# Fitting a nanobody to the helices of an ArsR family regulator

How does a binder cover a surface where greasy and charged side chains lie side by side? This site on an ArsR family transcriptional regulator from Candidatus Bathyarchaeota archaeon is mostly helical, with leucines, isoleucines and valine among acidic and basic residues. Burying hydrocarbon is generally favorable, but burying an unpaired charge is costly.

The target sequence is: MNRLDRISKESDFYLLLTLSRGADTRKRILEALLSEAKNRSQIAKELNLNWRTVNRHLQILAEENMVKRSGFGQRTFYKLTPTGEEVIEISAKK

The starting binder, a 125-residue nanobody, is: QVQLQESGGGLVQAGGSLRLSCAASGGNFSLALMGWFRQAPGKEREFVAASNLFEGSTYYADSVRGRFTISRDNAKNTVYLEMNSLKPEDTAVYYCAAAVLGTSGPGDPSAYNFWGQGTQVTVSS

Predicted complex (target, then binder):
Amino acid sequence: MNRLDRISKESDFYLLLTLSRGADTRKRILEALLSEAKNRSQIAKELNLNWRTVNRHLQILAEENMVKRSGFGQRTFYKLTPTGEEVIEISAKK
Amino acid sequence: QVQLQESGGGLVQAGGSLRLSCAASGGNFSLALMGWFRQAPGKEREFVAASNLFEGSTYYADSVRGRFTISRDNAKNTVYLEMNSLKPEDTAVYYCAAAVLGTSGPGDPSAYNFWGQGTQVTVSS
Repeated sequence: MNRLDRISKESDFYLLLTLSRGADTRKRILEALLSEAKNRSQIAKELNLNWRTVNRHLQILAEENMVKRSGFGQRTFYKLTPTGEEVIEISAKK
Repeated sequence: QVQLQESGGGLVQAGGSLRLSCAASGGNFSLALMGWFRQAPGKEREFVAASNLFEGSTYYADSVRGRFTISRDNAKNTVYLEMNSLKPEDTAVYYCAAAVLGTSGPGDPSAYNFWGQGTQVTVSS
């Protein structure tokens, strides 16, 4: 394998690795919600993520009906939907 | 249970075009990652292209970049592969694949939770 081929394959690998990071974060958020409903600050603290990152992924998960926003104002929390529970089960399989 | 159904395969002359479709049914959720792999006789299965709905991104193997285009119709849970400038080397069984979260990279077959049965594409000289 020449240098140009090696660079191309390494670029694809880093691209693939980078793209899996968002999915890992969403998986971790769903897993954090298995035990109980949580607000964004609790999720951010437990996962050691900044608040904006957590909020962005929660929006994606809510749009896809994997989590449900409940509560009111500053008492907003998130919980798994039945769909979110199913997705975790599927993603845990080999 | 999610099922993937490919369509659009067939016989085509070199230089021609084909469009593959893959429809997902049976789940109450969107699929984060949908894509295509292919396997020619006597060769290992290889990644072709994928679309990540949640990231809004597309990915192509180097061998098809610029010739193939992947797209999605999220309302129908359907992914398409537009194949142009086809070569005899593109002859293979094309498999649709999907992942609920896509936690591994799109070129990794283990990232995918569901697979179609495949559709034959044959490119003649």

Numbering is sequential along each chain, with no antibody scheme. All structures and outcomes here are computed, and none has been checked by experiment. Each step makes one or more replacements in the working design, the best binder so far.

## Step 1: N113→E

Predicted engagement of the target by the N113→E variant intensifies, and it becomes the working design. In the binder's CDR3 loop, asparagine and glutamate both rest against target I90. The added negative charge may help, but this unchanged contact does not explain the gain.

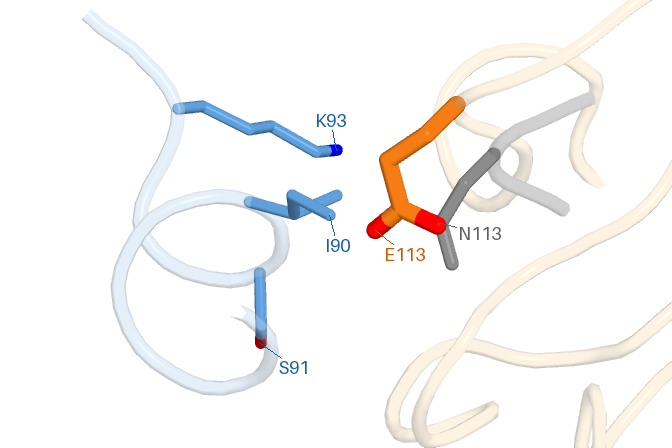
N113→E, with the old side chain gray, the new one orange, and target I90, S91 and K93 blue. Only one of the repeated predictions is pictured each time, with dashes for its possible hydrogen bonds; some don't hold up in repeat predictions, and the text doesn't count them.

## Step 2: F29→L

Following F29→L, the binder is expected to bind less tightly, so F29 stays. This CDR1 ring lies against target T83, E86, V87 and I90, whereas the leucine variant cannot be placed reliably. A smaller, branched side chain may cover that patch poorly.

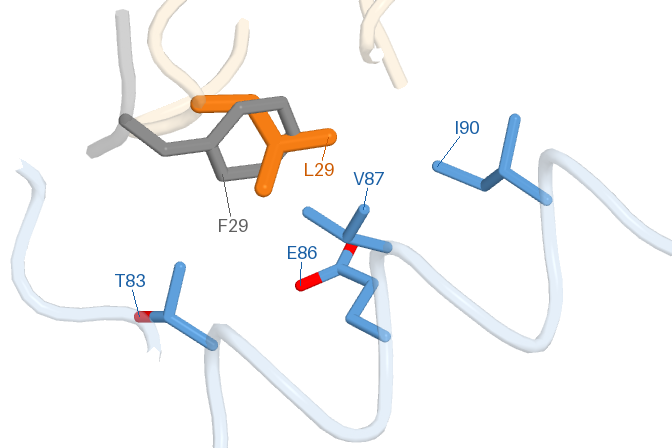
F29→L beside target T83, E86, V87 and I90.

## Step 3: G102→I + G105→P

Here is what G102→I + G105→P does: it sharply lowers predicted affinity. In CDR3, G102 grazes target A23, and G105 grazes target L16 and L19. The variant has no dependable binding geometry and is dropped. Crowding or a restricted backbone could be responsible, through either replacement.

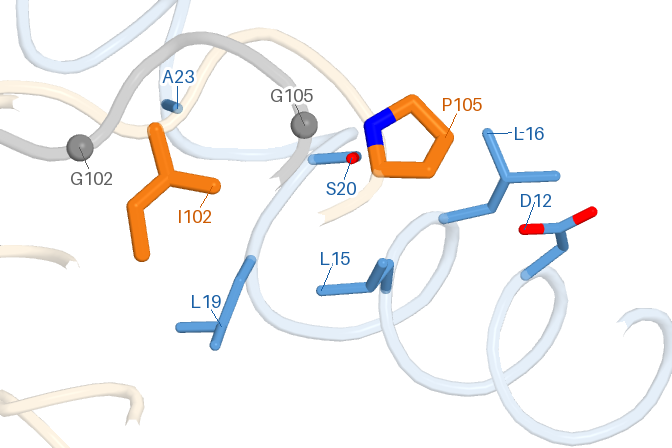
G102→I + G105→P near target L16, L19, S20 and A23.

## Step 4: M34→R

In summary, M34→R is a neutral change in predicted binding, and it is not kept. Neither side chain at this CDR1 position touches the target consistently. Elsewhere, binder Y59 gains contact with target L16 while binder F29 loses target T83, shifts that may offset each other.

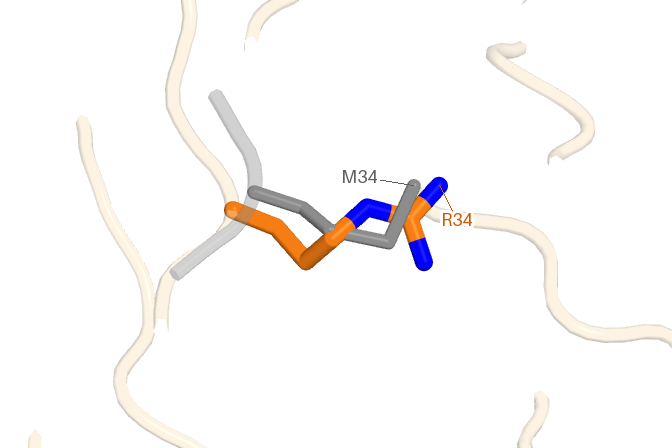
M34→R, with no target residue close enough to draw.

## Step 5: G102→H

The binder with G102→H is a much weaker predicted hit than the working design. Glycine's light touch on target A23 gives way to an uncertain placement. This lone replacement suggests that the loop needs glycine's small size or backbone freedom here, and G102 stays.

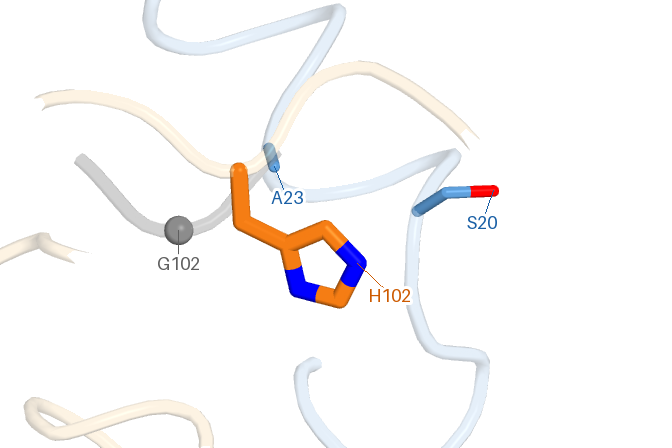
G102→H beside target S20 and A23.

## Step 6: P106→E

P106→E in the binder greatly weakens modelled binding and is discarded. The CDR3 proline sits against target L16, while the glutamate variant finds no convincing fit. The replacement probably loosens the loop and brings a charge to a hydrophobic spot.

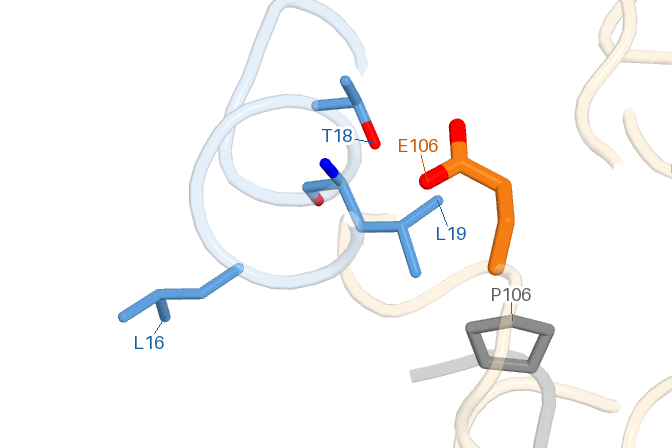
P106→E beside target L16, T18 and L19.

## Step 7: G105→M

Predicted engagement by the G105→M variant persists about unchanged, so glycine remains. Its faint contacts with target L16 and L19 disappear, methionine makes no lasting ones, and binder F29 loses target T83. The position appears to tolerate bulk without profiting from it.

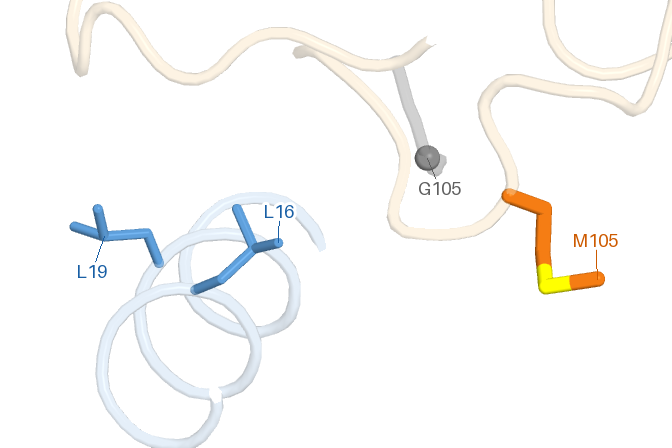
G105→M near target L16 and L19.

## Step 8: T103→M

Following T103→M, the binder is predicted to hold the target far less tightly. Threonine in CDR3 nestles against target A23 and K27, but with methionine no reliable complex emerges. The longer side chain may not fit there, and T103 is retained.

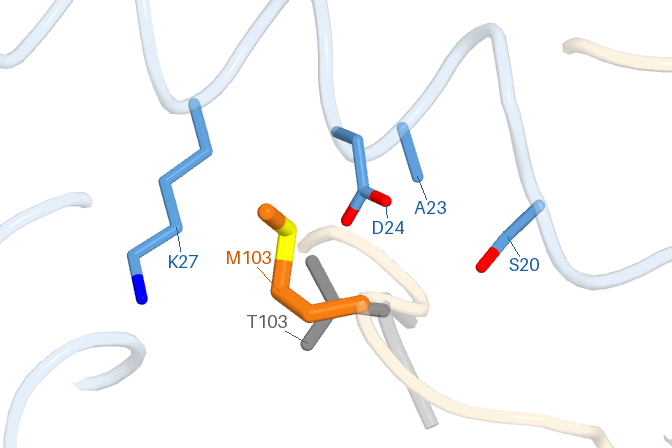
T103→M beside target S20, A23, D24 and K27.

## Step 9: E113→Q

The effect of E113→Q is to lower computed affinity, so E113 stays. Glutamate leans on target I90, whereas the glutamine variant's placement is uncertain. Both neutral amides, asparagine and glutamine, trail glutamate, which suggests that charge matters more than length alone.

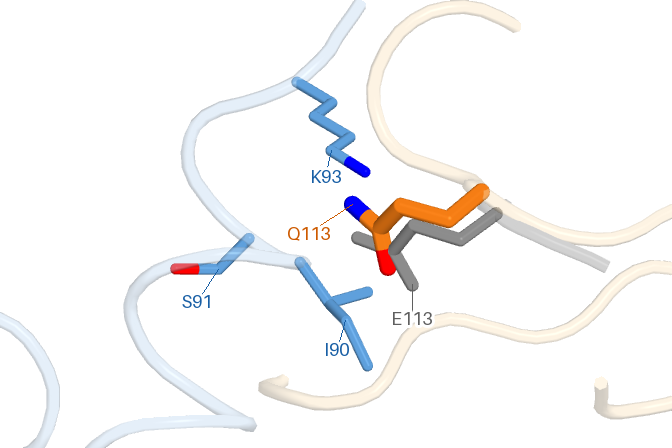
E113→Q beside target I90, S91 and K93.

## Step 10: G102→T

G102→T amounts to a large setback for predicted binding and is rejected. Glycine skims target A23, and even the modest bulk of threonine leaves the complex poorly defined. As with histidine, limited room or backbone strain is a plausible cause.

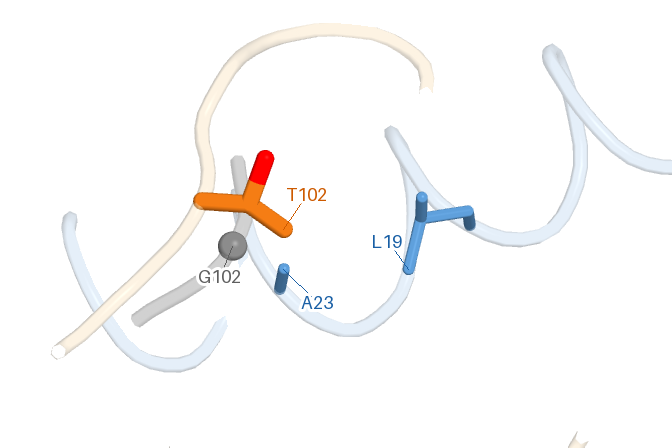
G102→T, overlaid on the earlier design's pose, near target L19 and A23.

## Step 11: V100→S + G102→P

With V100→S + G102→P, the binder is a far weaker predicted hit, and neither replacement is kept. V100 in CDR3 covers target V87, I90 and S91, and G102 brushes target A23. The variant has no trustworthy pose. Serine gives up hydrophobic surface, but losing G102 could alone account for the drop.

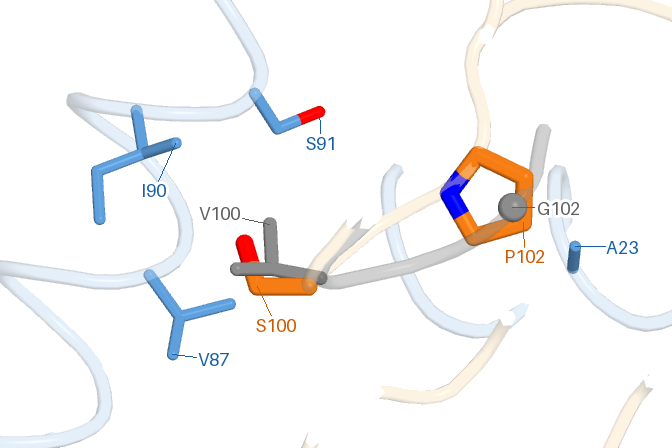
V100→S + G102→P, overlaid on the earlier pose, with target A23, V87, I90 and S91.

## Step 12: E55→N

E55→N in the binder severely weakens predicted binding, so E55 remains. This CDR2 glutamate forms a salt bridge with target R26, and the variant cannot be positioned with confidence. Shorter and uncharged, asparagine presumably cannot stand in for that pairing.

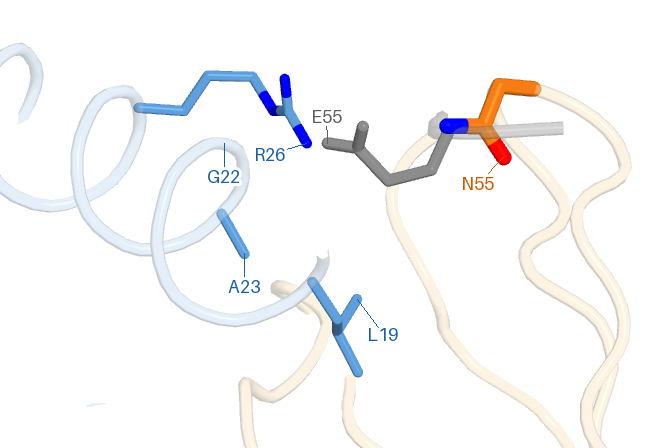
E55→N, overlaid on the earlier pose, with target L19, G22, A23 and R26.

## Step 13: N52→F + F114→N

Modelled engagement by the N52→F + F114→N variant wanes steeply, and the pair is dropped. Beforehand, N52 in CDR2 has no stable target contact, and F114 in CDR3 presses on target I90. Afterward, the binding mode is unclear. Added bulk at 52, lost packing at 114, or both may be responsible.

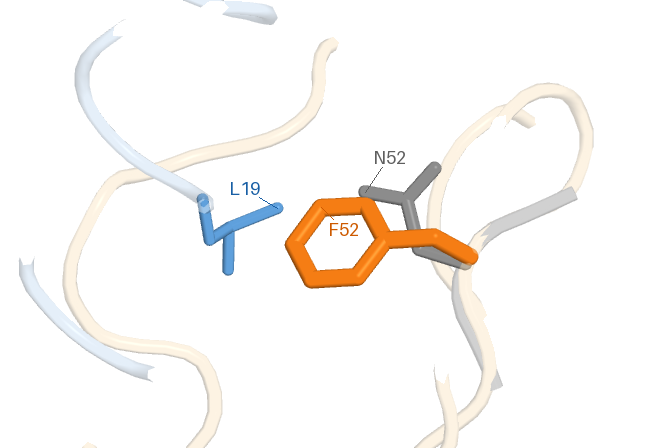
N52→F, overlaid on the earlier pose, near target L19.

## Step 14: N52→A

Following N52→A, the binder is expected to bind more tightly, and the replacement joins E113 in the working design. Unlike asparagine, alanine just reaches target L19, although binder F54 loses contact with target M66. A small nonpolar group probably suits the neighboring leucine better than an amide does.

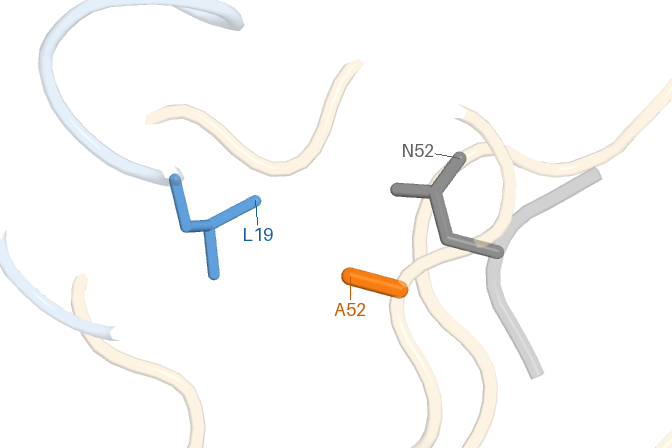
N52→A beside target L19.

## Step 15: A52→K + L101→R

Here is what A52→K + L101→R does: it drastically lowers predicted affinity. A52 lightly touches target L19, and L101 in CDR3 lies against target K27, L30, V87 and S91. The variant lacks a credible fit and is discarded. Both replacements bring charge to hydrophobic contacts, and target K27 may repel the arginine, but their effects cannot be separated.

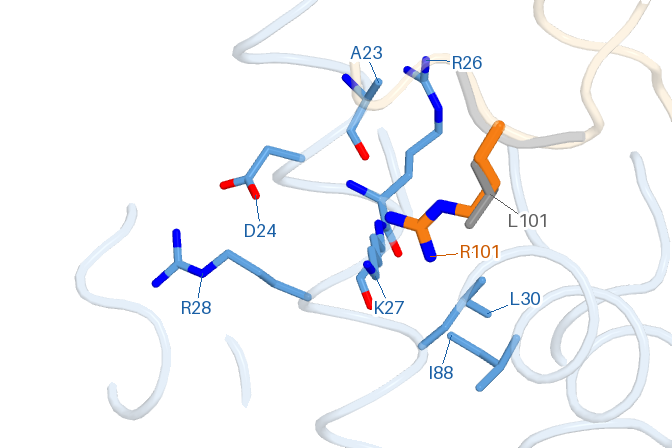
L101→R, overlaid on the earlier pose, with target residues including R26, K27 and L30.

## Step 16: F29→L

Retried with A52 in place, F29→L is a major setback for predicted binding, and F29 stays. The ring's contacts with target T83, E86, V87 and I90 again give way to an unsettled complex. Hydrophobicity alone seems insufficient here.

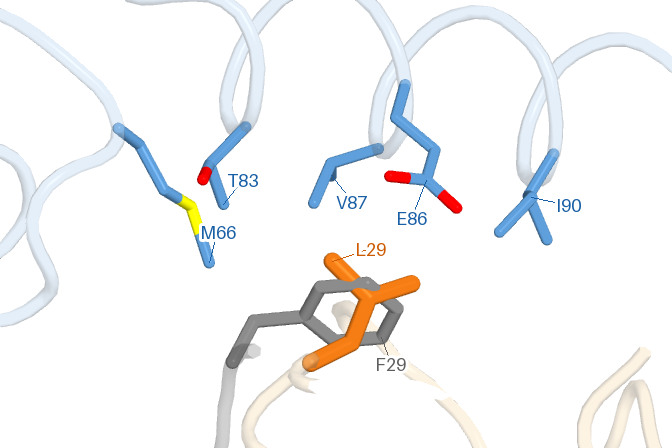
F29→L with target M66, T83, E86, V87 and I90.

## Step 17: M34→R

The binder with M34→R is now a stronger predicted hit and becomes the working design. Neither residue holds a steady target contact, so contacts do not explain the gain. Only N52→A distinguishes this from step 4, suggesting that a replacement's value can depend on its background.

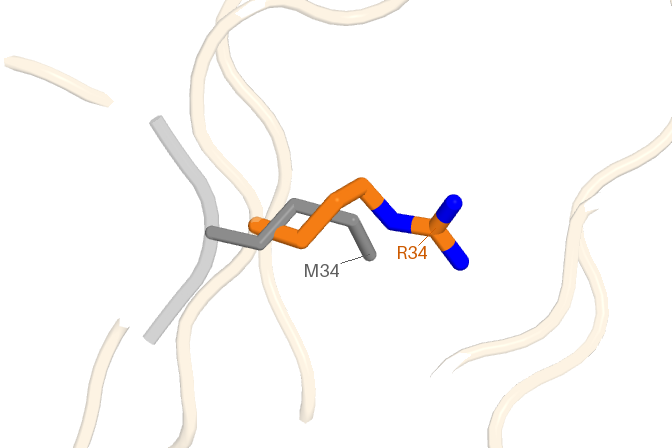
M34→R, with no target residue within drawing distance.

## Step 18: F29→H + Y59→I

F29→H + Y59→I strengthens predicted binding, and both replacements are kept. Histidine preserves phenylalanine's contacts with target E86, V87 and I90, which, given leucine's results, suggests a preference for a flat ring. In CDR2, isoleucine retains packing against target L15 and L19 but gives up tyrosine's contact with L16 and its hydrogen bond to the L15 backbone.

Elsewhere, binder T103 gains a backbone hydrogen bond to target S20, and binder L101 loses target S91. Neither replacement can be credited alone.

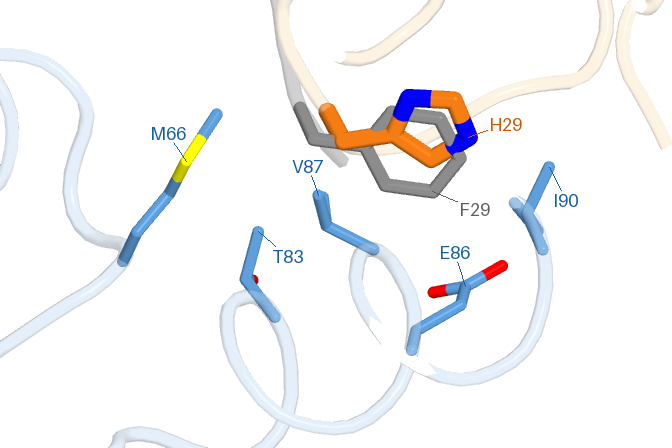
F29→H with target M66, T83, E86, V87 and I90.

## The resulting design

The best design carries F29→H + M34→R + N52→A + Y59→I + N113→E. It is predicted to bind far better than the start, with a confidently modelled interface.

Its sequence is: QVQLQESGGGLVQAGGSLRLSCAASGGNHSLALRGWFRQAPGKEREFVAASALFEGSTIYADSVRGRFTISRDNAKNTVYLEMNSLKPEDTAVYYCAAAVLGTSGPGDPSAYEFWGQGTQVTVSS

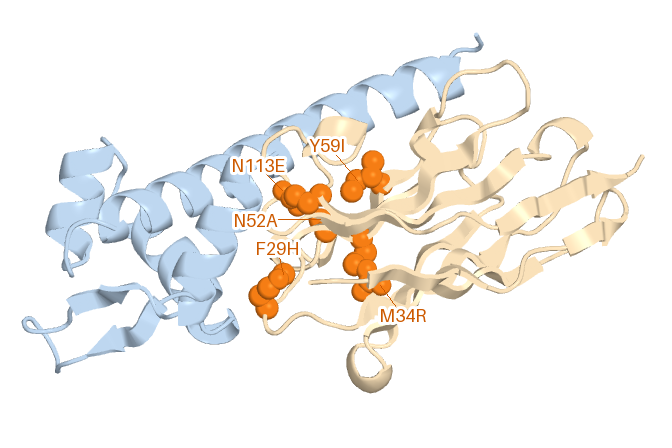
The final complex, with the target pale blue, the binder pale orange, and side chains that differ from the start as orange spheres.

## What this target wants

The predictions favor covering two hydrophobic regions. Binder H29, V100, L101 and F114 gather around target V87 and I90, while binder A52, I59 and P106 cover target L15, L16 and L19. A ring at 29, a small nonpolar residue at 52 and proline at 106 have support from single replacements. Positions 59, 100, 101 and 114 change only in pairs, so their needs are less certain.

The models also favor glutamates at binder 55 and 113, which in the final complex form salt bridges with target R26 and K94, respectively. Arginine at binder 34 helps in the A52 background, apparently indirectly. Untested contacts include binder S30 hydrogen bonding to target E64, binder F54 against target R26, I60 and E64, and binder R65 pairing with target D12, which also has the like-charged binder D62 nearby.

Near target A23, the predictions favor a compact CDR3 with glycine at 102 and threonine at 103. They argue against enlarging either residue, neutralizing the paired glutamates, or bringing charge to the hydrophobic contact at 106.